# Mutating a minibinder against a Bacillales GNAT family protein

The target is a GNAT family protein from Bacillales.

Target sequence: MSDCTSVWFGQLVDTHQSLAHEDRAHVFGIFRLEDGIHLGMVDFSTLARDGFHWGRVGYTIHNQHWQNGYGTEAVDLAMRIAFDDLNFQRIEAHINLDNEASVRLVERVGMSYECTREEFIFENDEWVDHLVYVKTKHRR

Starting binder: SSAERFLFRKIVLKILAYFRGTEPRDPNNITPEEFKEAVKELKELLKDPENRKKIREEFNVIFLLS

Here is the predicted structure of the unmutated complex.
Amino acid sequence: MSDCTSVWFGQLVDTHQSLAHEDRAHVFGIFRLEDGIHLGMVDFSTLARDGFHWGRVGYTIHNQHWQNGYGTEAVDLAMRIAFDDLNFQRIEAHINLDNEASVRLVERVGMSYECTREEFIFENDEWVDHLVYVKTKHRR
Amino acid sequence: SSAERFLFRKIVLKILAYFRGTEPRDPNNITPEEFKEAVKELKELLKDPENRKKIREEFNVIFLLS
């Protein structure tokens, strides 16, 4: 039993390393250094390279930690990494229309509303709209 | 949770082993005092941006300092 958690963790890290190596997705576990609490994850999916360098940000911040601004701090740091180290030029967040917390978070990290995409994703047996928020590396 | 604390110990020990060029220490066989010193060593490594970049690339983790 002592190695079951270790084996599963090793497989998770290997999967994330493989996705990053293939430039398909870049997934980061977020820890608070002070006490080692696992706050959640931030990820970037590569939508296209070539002349686009275009990605999508996703995140999961554990409920007990999100009211303390850790989501904003984590996503803000990860966005800088994505632009500076992962060579994205354009990053989008795709947000359900009723997800006010995510909207506030992406606005706090400097993303701007661009459009609403109709019937964008299949969810709960229907195609639902998503808000598109954007940040680009060279425009402030 | 205890699983999250175990994960943190394992990650810290793996990172230190990476920079030392050694095998990672067993996270089940480290005393609280020894682990406290390991965290101090990680904090020193994290002062260098190049080390932060290596840690992100090799371990897919980000540490918040606040």
């Amino acid at each position: 039993m002592s190695d079951c958690t270790s084996v599963w963790f090793g497989q998770l890290v290997d999967t994330h390393q493989s996705l990053a190596h293939e430039d398909r997705a870049h997934v980061f576990g977020i820890f608070r250094l002070e006490d080692g609490i696992h706050l959640g994850m931030v990820d970037f999916s590569t939508l296209a390279r070539d002349g686009f360098h275009w990605g999508r940000v996703g995140y999961t911040i554990h409920n007990q930690h999100w009211q303390n601004g850790y989501g904003t701090e984590a996503v803000d740091l990860a966005m800088r990494i994505a632009f500076d180290d992962l060579n994205f030029q354009r990053i989008e967040a795709h947000i359900n229309l009723d997800n006010e917390a995510s909207v506030r978070l992406v606005e706090r990290v400097g993303m701007s509303y661009e459009c609403t995409r109709e019937e964008f994703i299949f969810e709960n047996d229907e195609w639902v709209d998503h808000l598109v928020y954007v940040k680009t590396k060279h425009r402030r | 949770s205890s699983a999250e604390r175990f994960l943190f110990r394992k990650i810290v020990l793996k990172i230190l082993a990476y920079f030392r060029g050694t095998e990672p220490r067993d996270p089940n066989n480290i005393t609280p005092e020894e682990f406290k010193e390991a965290v101090k060593e990680l904090k020193e490594l994290l002062k260098d941006p190049e080390n932060r970049k290596k840690i992100r690339e090799e371990f897919n983790v980000i540490f918040l300092l606040s």

All structures and changes in binding described here are computed predictions, not measurements.

## K10->Q + E58->W + S66->E

Binder K10 hydrogen-bonds to target S6, the backbone of E58 to target Q17, and the terminal S66 to target E73. Could K10->Q + E58->W + S66->E boost predicted affinity?

No, binding is predicted to fall, so the starting design remains the reference, the best so far. W58 keeps the backbone bond, but Q10 and E66 lose their predecessors' hydrogen bonds. E66 also brings negative charge near target E34 and E73, which may be unfavorable.

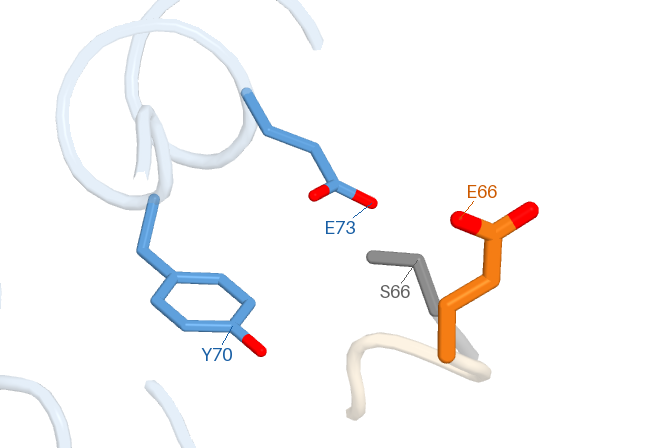
S66->E beside target Y70 and E73, with the old side chain gray, the new one orange and target residues blue. In every panel, a dashed line is a polar contact in that particular model; the text goes by what most predictions agree on, which may be fewer bonds.

## L7->A + R56->I + L65->I

In the binder's first helix, L7 rests on target F9 and F31. R56, in the third, meets target I81 and forms a salt bridge with D85, while L65 lies against target L33. Would L7->A + R56->I + L65->I disrupt modelled binding?

Yes, it is predicted to weaken. A7 no longer reaches F31, I65 only grazes L33, and binder I11 loses both target phenylalanines. I56 touches target F28 and I81 but cannot pair with D85. New salt bridges elsewhere apparently fail to offset these losses.

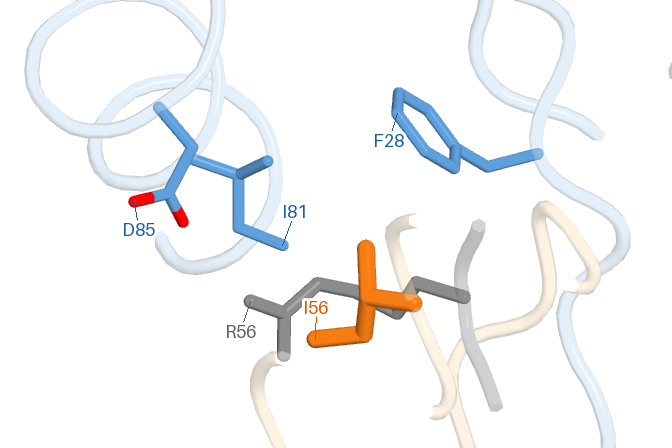
R56->I with target F28, I81 and D85.

## K10->M + R52->A

Binder K10 touches and hydrogen-bonds to target S6, while R52 has no lasting target contact. With K10->M + R52->A, is predicted binding tightened or loosened?

Tightened, by the look of the model, and this becomes the reference. M10 gives up the hydrogen bond but lies against target S6 and F9, where a flexible nonpolar chain may suit the aromatic ring. A52 stays off the target, though alanine could help by favoring its helix.

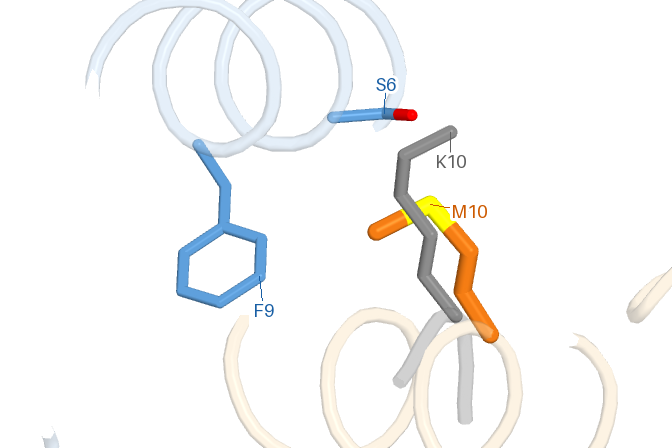
K10->M with target S6 and F9.

## M10->Y + N60->G

Binder M10 contacts target S6 and F9. N60, in the loop before the binder's strand, touches target H16 and hydrogen-bonds to the backbones of V27 and G29. Could M10->Y + N60->G raise predicted affinity?

No, binding likely stays level, and the reference stands. Y10 keeps both contacts and bonds to the backbone of target G10. G60 loses H16 and V27, retains G29 and bonds to target Q17, which binder E58 releases. Gains and losses may cancel.

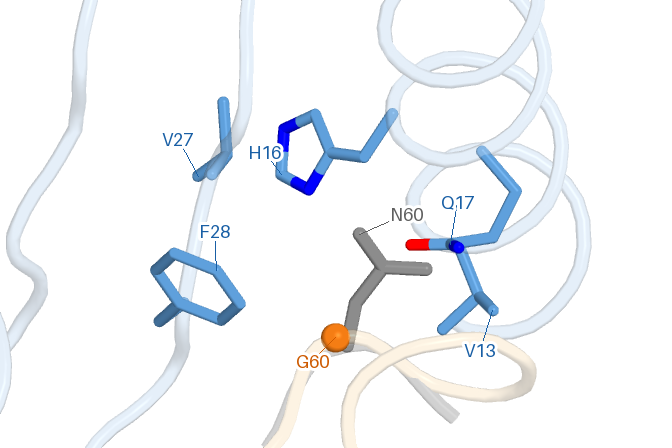
N60->G with target V13, H16, Q17, V27 and F28.

## F8->M + E58->V + F63->H

Binder F8 covers target L33 and G36, E58 bonds through its backbone to target Q17, and the strand residue F63 sits on target F31 and L33. Would F8->M + E58->V + F63->H disrupt modelled binding?

Yes, the prediction is far worse. No reliable complex emerges, so new contacts cannot be read. Replacing both phenylalanines around L33, one with polar histidine, plausibly undermines a hydrophobic cluster, and valine is also a poor helix former.

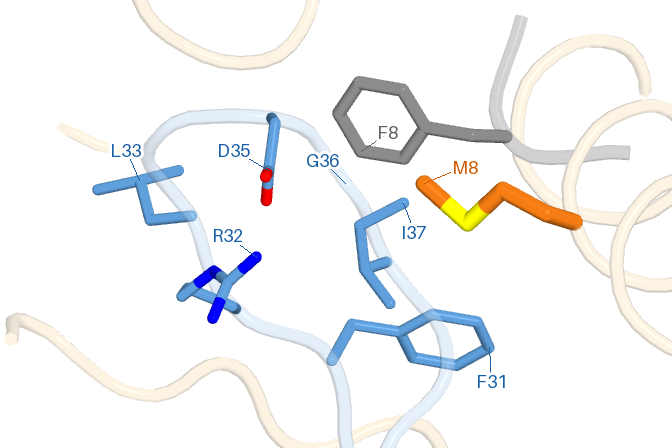
F8->M with target F31, R32, L33, D35, G36 and I37.

## L42->S + R56->S

From the binder's second helix, L42 touches target L33. R56 lies along target F28 and I81 and pairs with D85. With L42->S + R56->S, is predicted binding tightened or loosened?

Greatly loosened, it appears, and the model cannot place the binder with confidence. Serine is small and polar, so it probably replaces neither leucine's hydrophobic surface nor arginine's reach and charge.

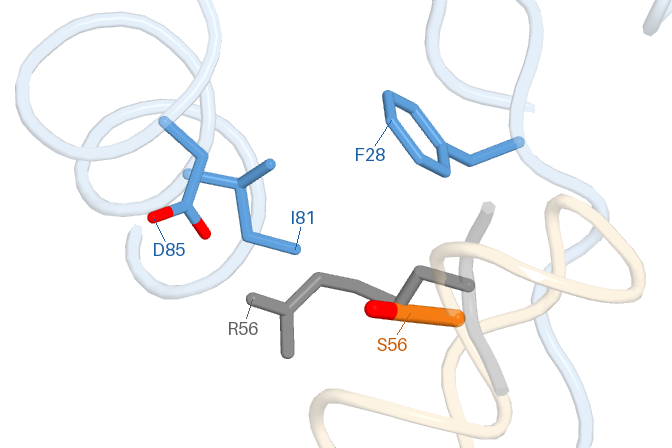
R56->S with target F28, I81 and D85.

## I15->V + L42->V

Binder I15 makes no consistent target contact, and L42 touches target L33. Could I15->V + L42->V boost predicted affinity?

Yes, it likely boosts binding, and both valines enter the reference. V42 still meets L33 and V15 stays off the target, so the contacts do not explain the gain. Set against the serine trial, the result suggests that position 42 can shrink if it stays nonpolar.

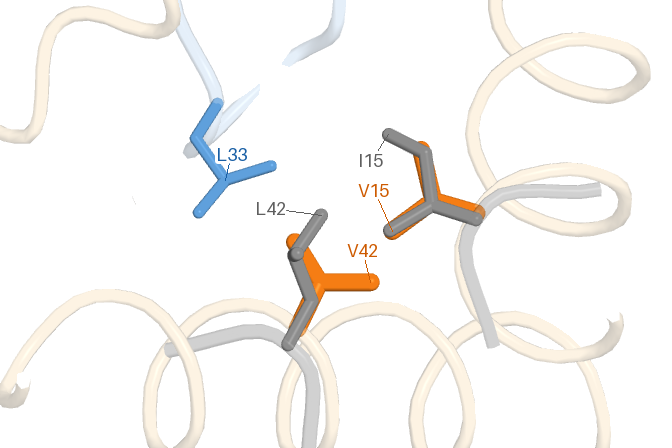
L42->V and I15->V with target L33.

## E58->Q + N60->L

Binder E58 holds target Q17 by its backbone, while N60 touches target H16 and bonds to V27 and G29. Would E58->Q + N60->L disrupt modelled binding?

No, it looks undisturbed in the prediction, and the reference is kept. Q58 preserves the backbone bond. L60 keeps G29 and trades the V27 bond for packing across target V13, H16 and Q17, perhaps an even exchange.

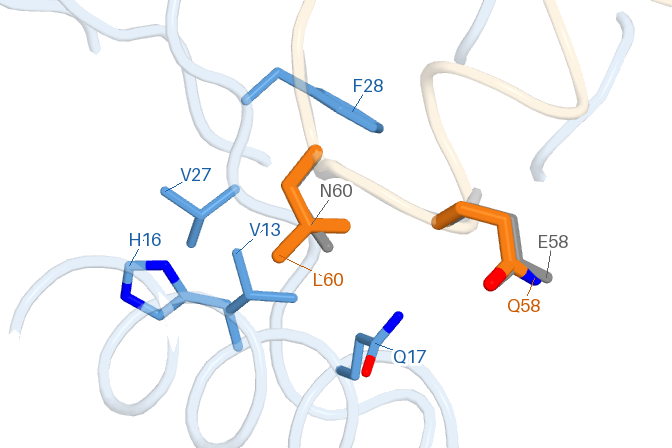
N60->L and E58->Q with target V13, H16, Q17, V27 and F28.

## E4->A + I62->L + F63->I

Binder E4 touches target H38. On the strand, I62 contacts target F28 and I81 and pairs with the backbones of G29 and F31, while F63 covers target F31 and L33. With E4->A + I62->L + F63->I, is predicted binding tightened or loosened?

Loosened, according to the model. A4 loses H38, and L62 stays paired but exchanges F28 for target L77 and A78. Both I63 and binder F8 lose F31, so reduced packing on that ring is a plausible cause.

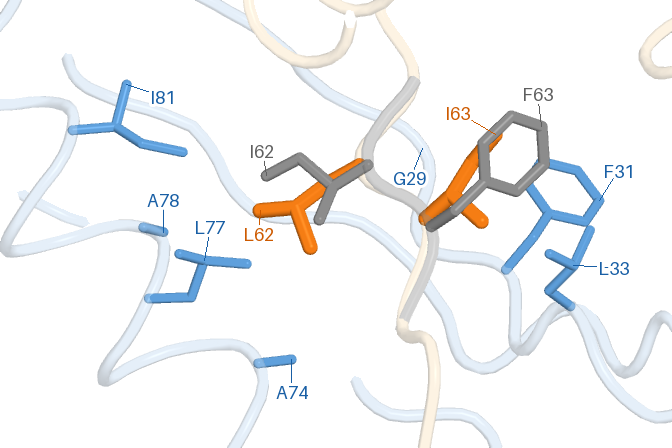
I62->L and F63->I with target G29, F31, L33, A74, L77, A78 and I81.

## L64->Y + S66->L

Binder L64 nestles among target I30, L39, E73 and A74, and S66 hydrogen-bonds to E73. Could L64->Y + S66->L raise predicted affinity?

No, it likely reduces binding sharply. Y64 keeps the backbone pairing and bonds to E73, but leaves I30 and A74 for target R32 and Y70. L66 finds no stable partner. Tyrosine may be too large and polar for the recess that leucine fills.

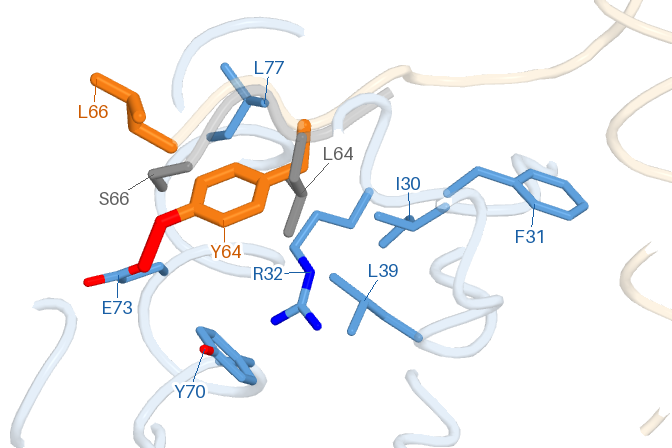
L64->Y and S66->L with target I30, F31, R32, L39, Y70, E73 and L77.

## A3->V + F6->A

Binder A3 brushes target M1 and T5, and F6 leans on target S2 and T5. Would A3->V + F6->A disrupt modelled binding?

No, predicted binding holds steady, leaving the reference unchanged. Neither new residue keeps a contact, while binder L7, M10 and K14 pick up target W8, T5 and F9, respectively. The ring at position 6 seems dispensable.

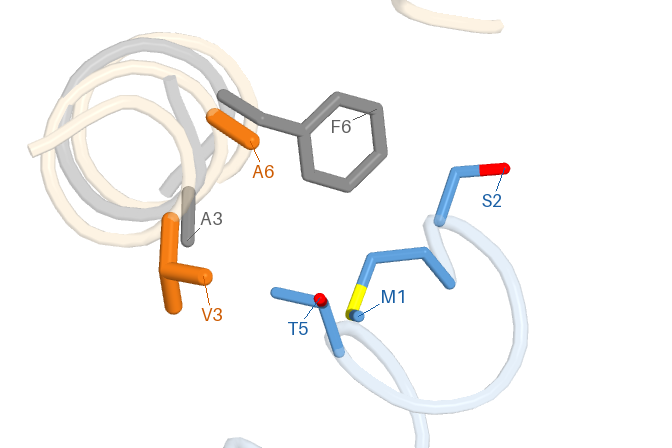
F6->A and A3->V with target M1, S2 and T5.

## N29->K + A52->R + N60->G

Binder N29 and A52 have no regular target partners, while N60 engages target H16, V27 and G29. With N29->K + A52->R + N60->G, is predicted binding tightened or loosened?

Loosened, by the look of the model. K29 and R52 stay off the target, G60 keeps only G29, and binder E58 loses target Q17. Unlike in the earlier glycine trial, G60 makes no replacement bond to Q17, which may matter, as may the added positive charges.

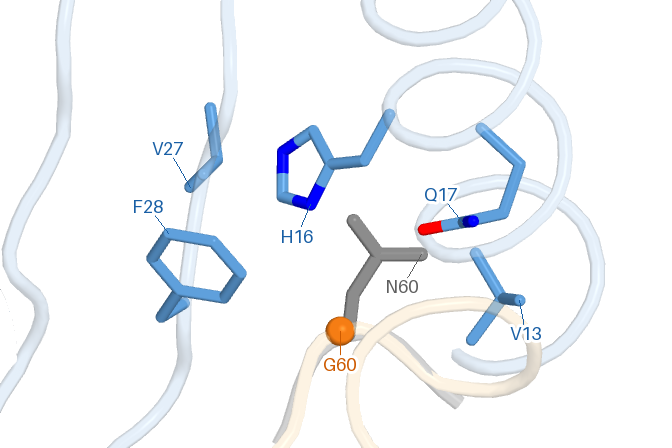
N60->G with target V13, H16, Q17, V27 and F28.

## N60->G + L64->I

Binder N60 again starts with target H16, V27 and G29, and L64 with target I30, L39, E73 and A74. Could N60->G + L64->I boost predicted affinity?

No, binding is expected to drop. I64 keeps all of leucine's partners, whereas G60 retains only G29 and binder E58 again loses target Q17. That points toward the loop, though isoleucine's different branching could also fit less well.

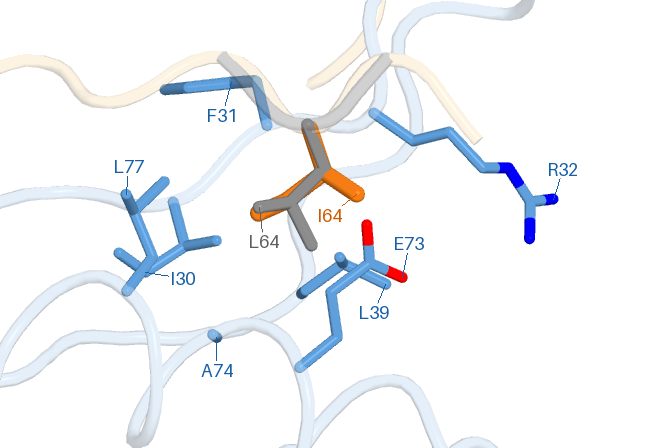
L64->I with target I30, F31, R32, L39, E73, A74 and L77.

## E4->N + F8->W

Binder E4 touches target H38, and F8 spans target F31, L33 and G36. Would E4->N + F8->W disrupt modelled binding?

No, the prediction is about level, and the reference stays. N4 keeps H38. The tryptophan retains the old contacts, extends to target E34 and D35, and bonds to the backbone of L33. There seems to be room for a larger ring, with no evident benefit.

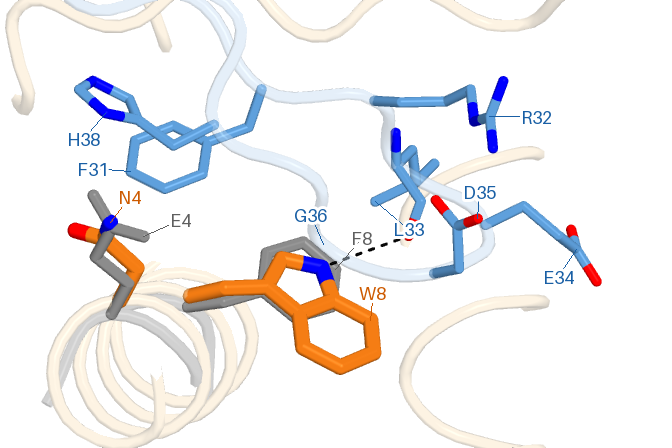
F8->W and E4->N with target F31, R32, L33, E34, D35, G36 and H38.

## F59->L + L64->H

Binder F59 only skims target F9, V13 and Q17, while L64 sits among target I30, L39, E73 and A74. With F59->L + L64->H, is predicted binding tightened or loosened?

Much loosened, it seems, with no trustworthy bound structure. Histidine, like tyrosine, puts a polar ring into a largely nonpolar recess, a likely mismatch. Losing F59 could also disturb the binder's own packing.

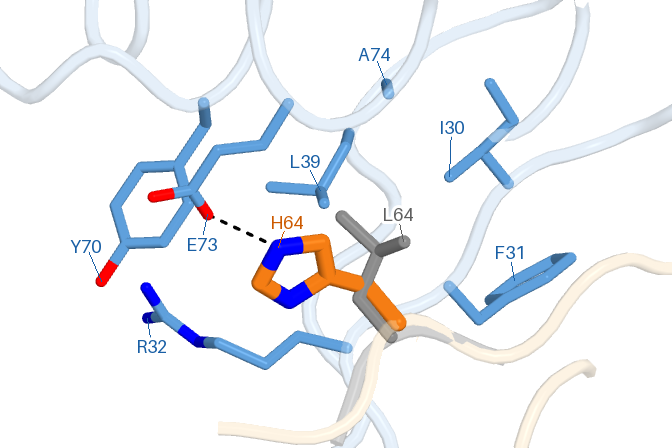
L64->H with target I30, F31, R32, L39, Y70, E73 and A74.

## E4->M + F6->N + M10->E

Along the binder's first helix, E4 touches target H38, F6 meets target S2 and T5, and M10 meets target S6 and F9. Could E4->M + F6->N + M10->E raise predicted affinity?

Yes, it likely strengthens binding, giving a new reference. M4 adds target F31 to H38, N6 just brushes T5, and E10 leaves F9 but hydrogen-bonds to S6. Binder N60 also gains a bond to target Q17. Extra cover on F31 and the new bonds may all contribute.

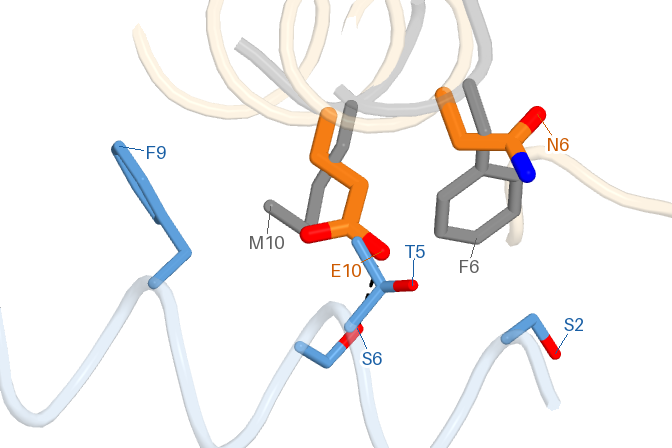
M10->E and F6->N with target S2, T5, S6 and F9.

## R56->Q + S66->P

Binder R56 lies on target F28 and I81 and pairs with D85, while S66 bonds to target E73. Would R56->Q + S66->P disrupt modelled binding?

Yes, predicted binding suffers. Q56 keeps only I81, P66 touches target E34 instead of bonding to E73, and binder E10 loses its bond to target S6. As with the other replacements for R56, the missing positive charge is a plausible cost.

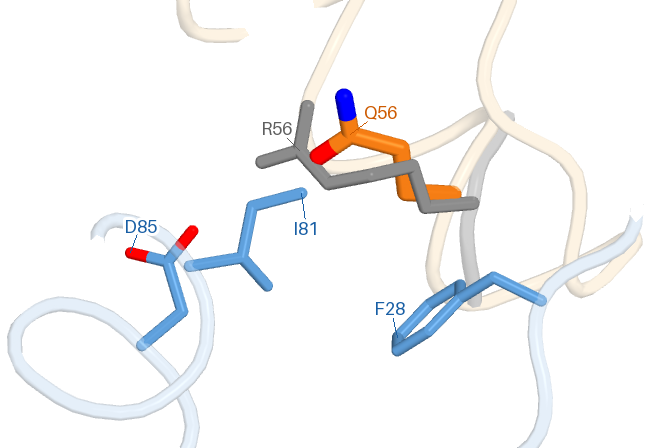
R56->Q with target F28, I81 and D85.

## E57->D + F63->Y + L65->S

The backbone of binder E57 bonds to target Q17, F63 covers target F31 and L33, and L65 also rests on L33. With E57->D + F63->Y + L65->S, is predicted binding tightened or loosened?

Sharply loosened, in the model. D57 and Y63 keep the old contacts, but S65 leaves L33, as do binder F8 and V42. Uncovering that leucine is a likely cause, and the hydroxyl of Y63 may also suit this nonpolar cluster poorly.

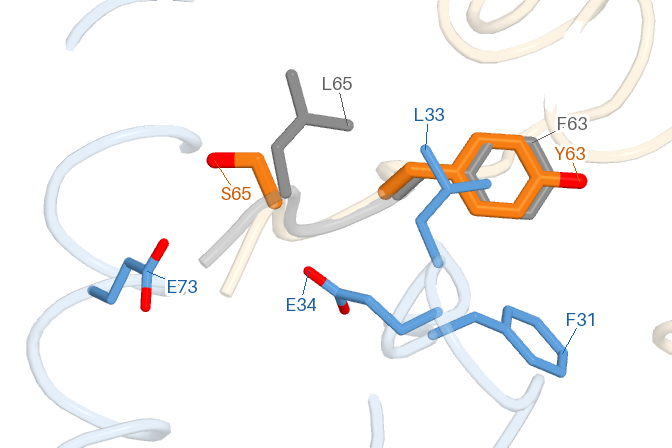
F63->Y and L65->S with target F31, L33, E34 and E73.

## What the predictions favor

The best design carries E4->M + F6->N + K10->E + I15->V + L42->V + R52->A. It is predicted to bind far better than the start, with a confidently modelled interface.

Final binder: SSAMRNLFREIVLKVLAYFRGTEPRDPNNITPEEFKEAVKEVKELLKDPENAKKIREEFNVIFLLS

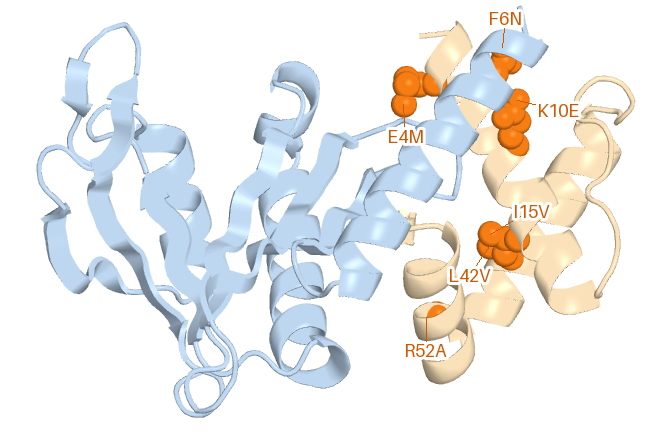
The whole final complex, with the target pale blue, the binder pale orange and side chains that differ from the start as orange spheres.

Because mutations came in groups, each position's preference is an inference. The predictions favor a binder strand whose I62 and L64 pair with the backbones of target G29, F31 and L33 and offer aliphatic side chains to the neighboring surface. Target F9, F31 and L33 call for hydrophobic cover, supplied by binder M4, L7, F8, I11, V42, F63 and L65.

Around that core, the models favor binder R56 against target D85, a small hydrogen-bonding S66 by target E73, and asparagine or leucine at 60 beside target H16. Binder positions 4, 6 and 10 accept varied chemistry, and 8 appears to tolerate tryptophan.

The changes to avoid, on these predictions, are polar rings at binder positions 63 and 64, serine at 42 or 65, an uncharged residue at 56, and glycine at 60 without compensating contacts.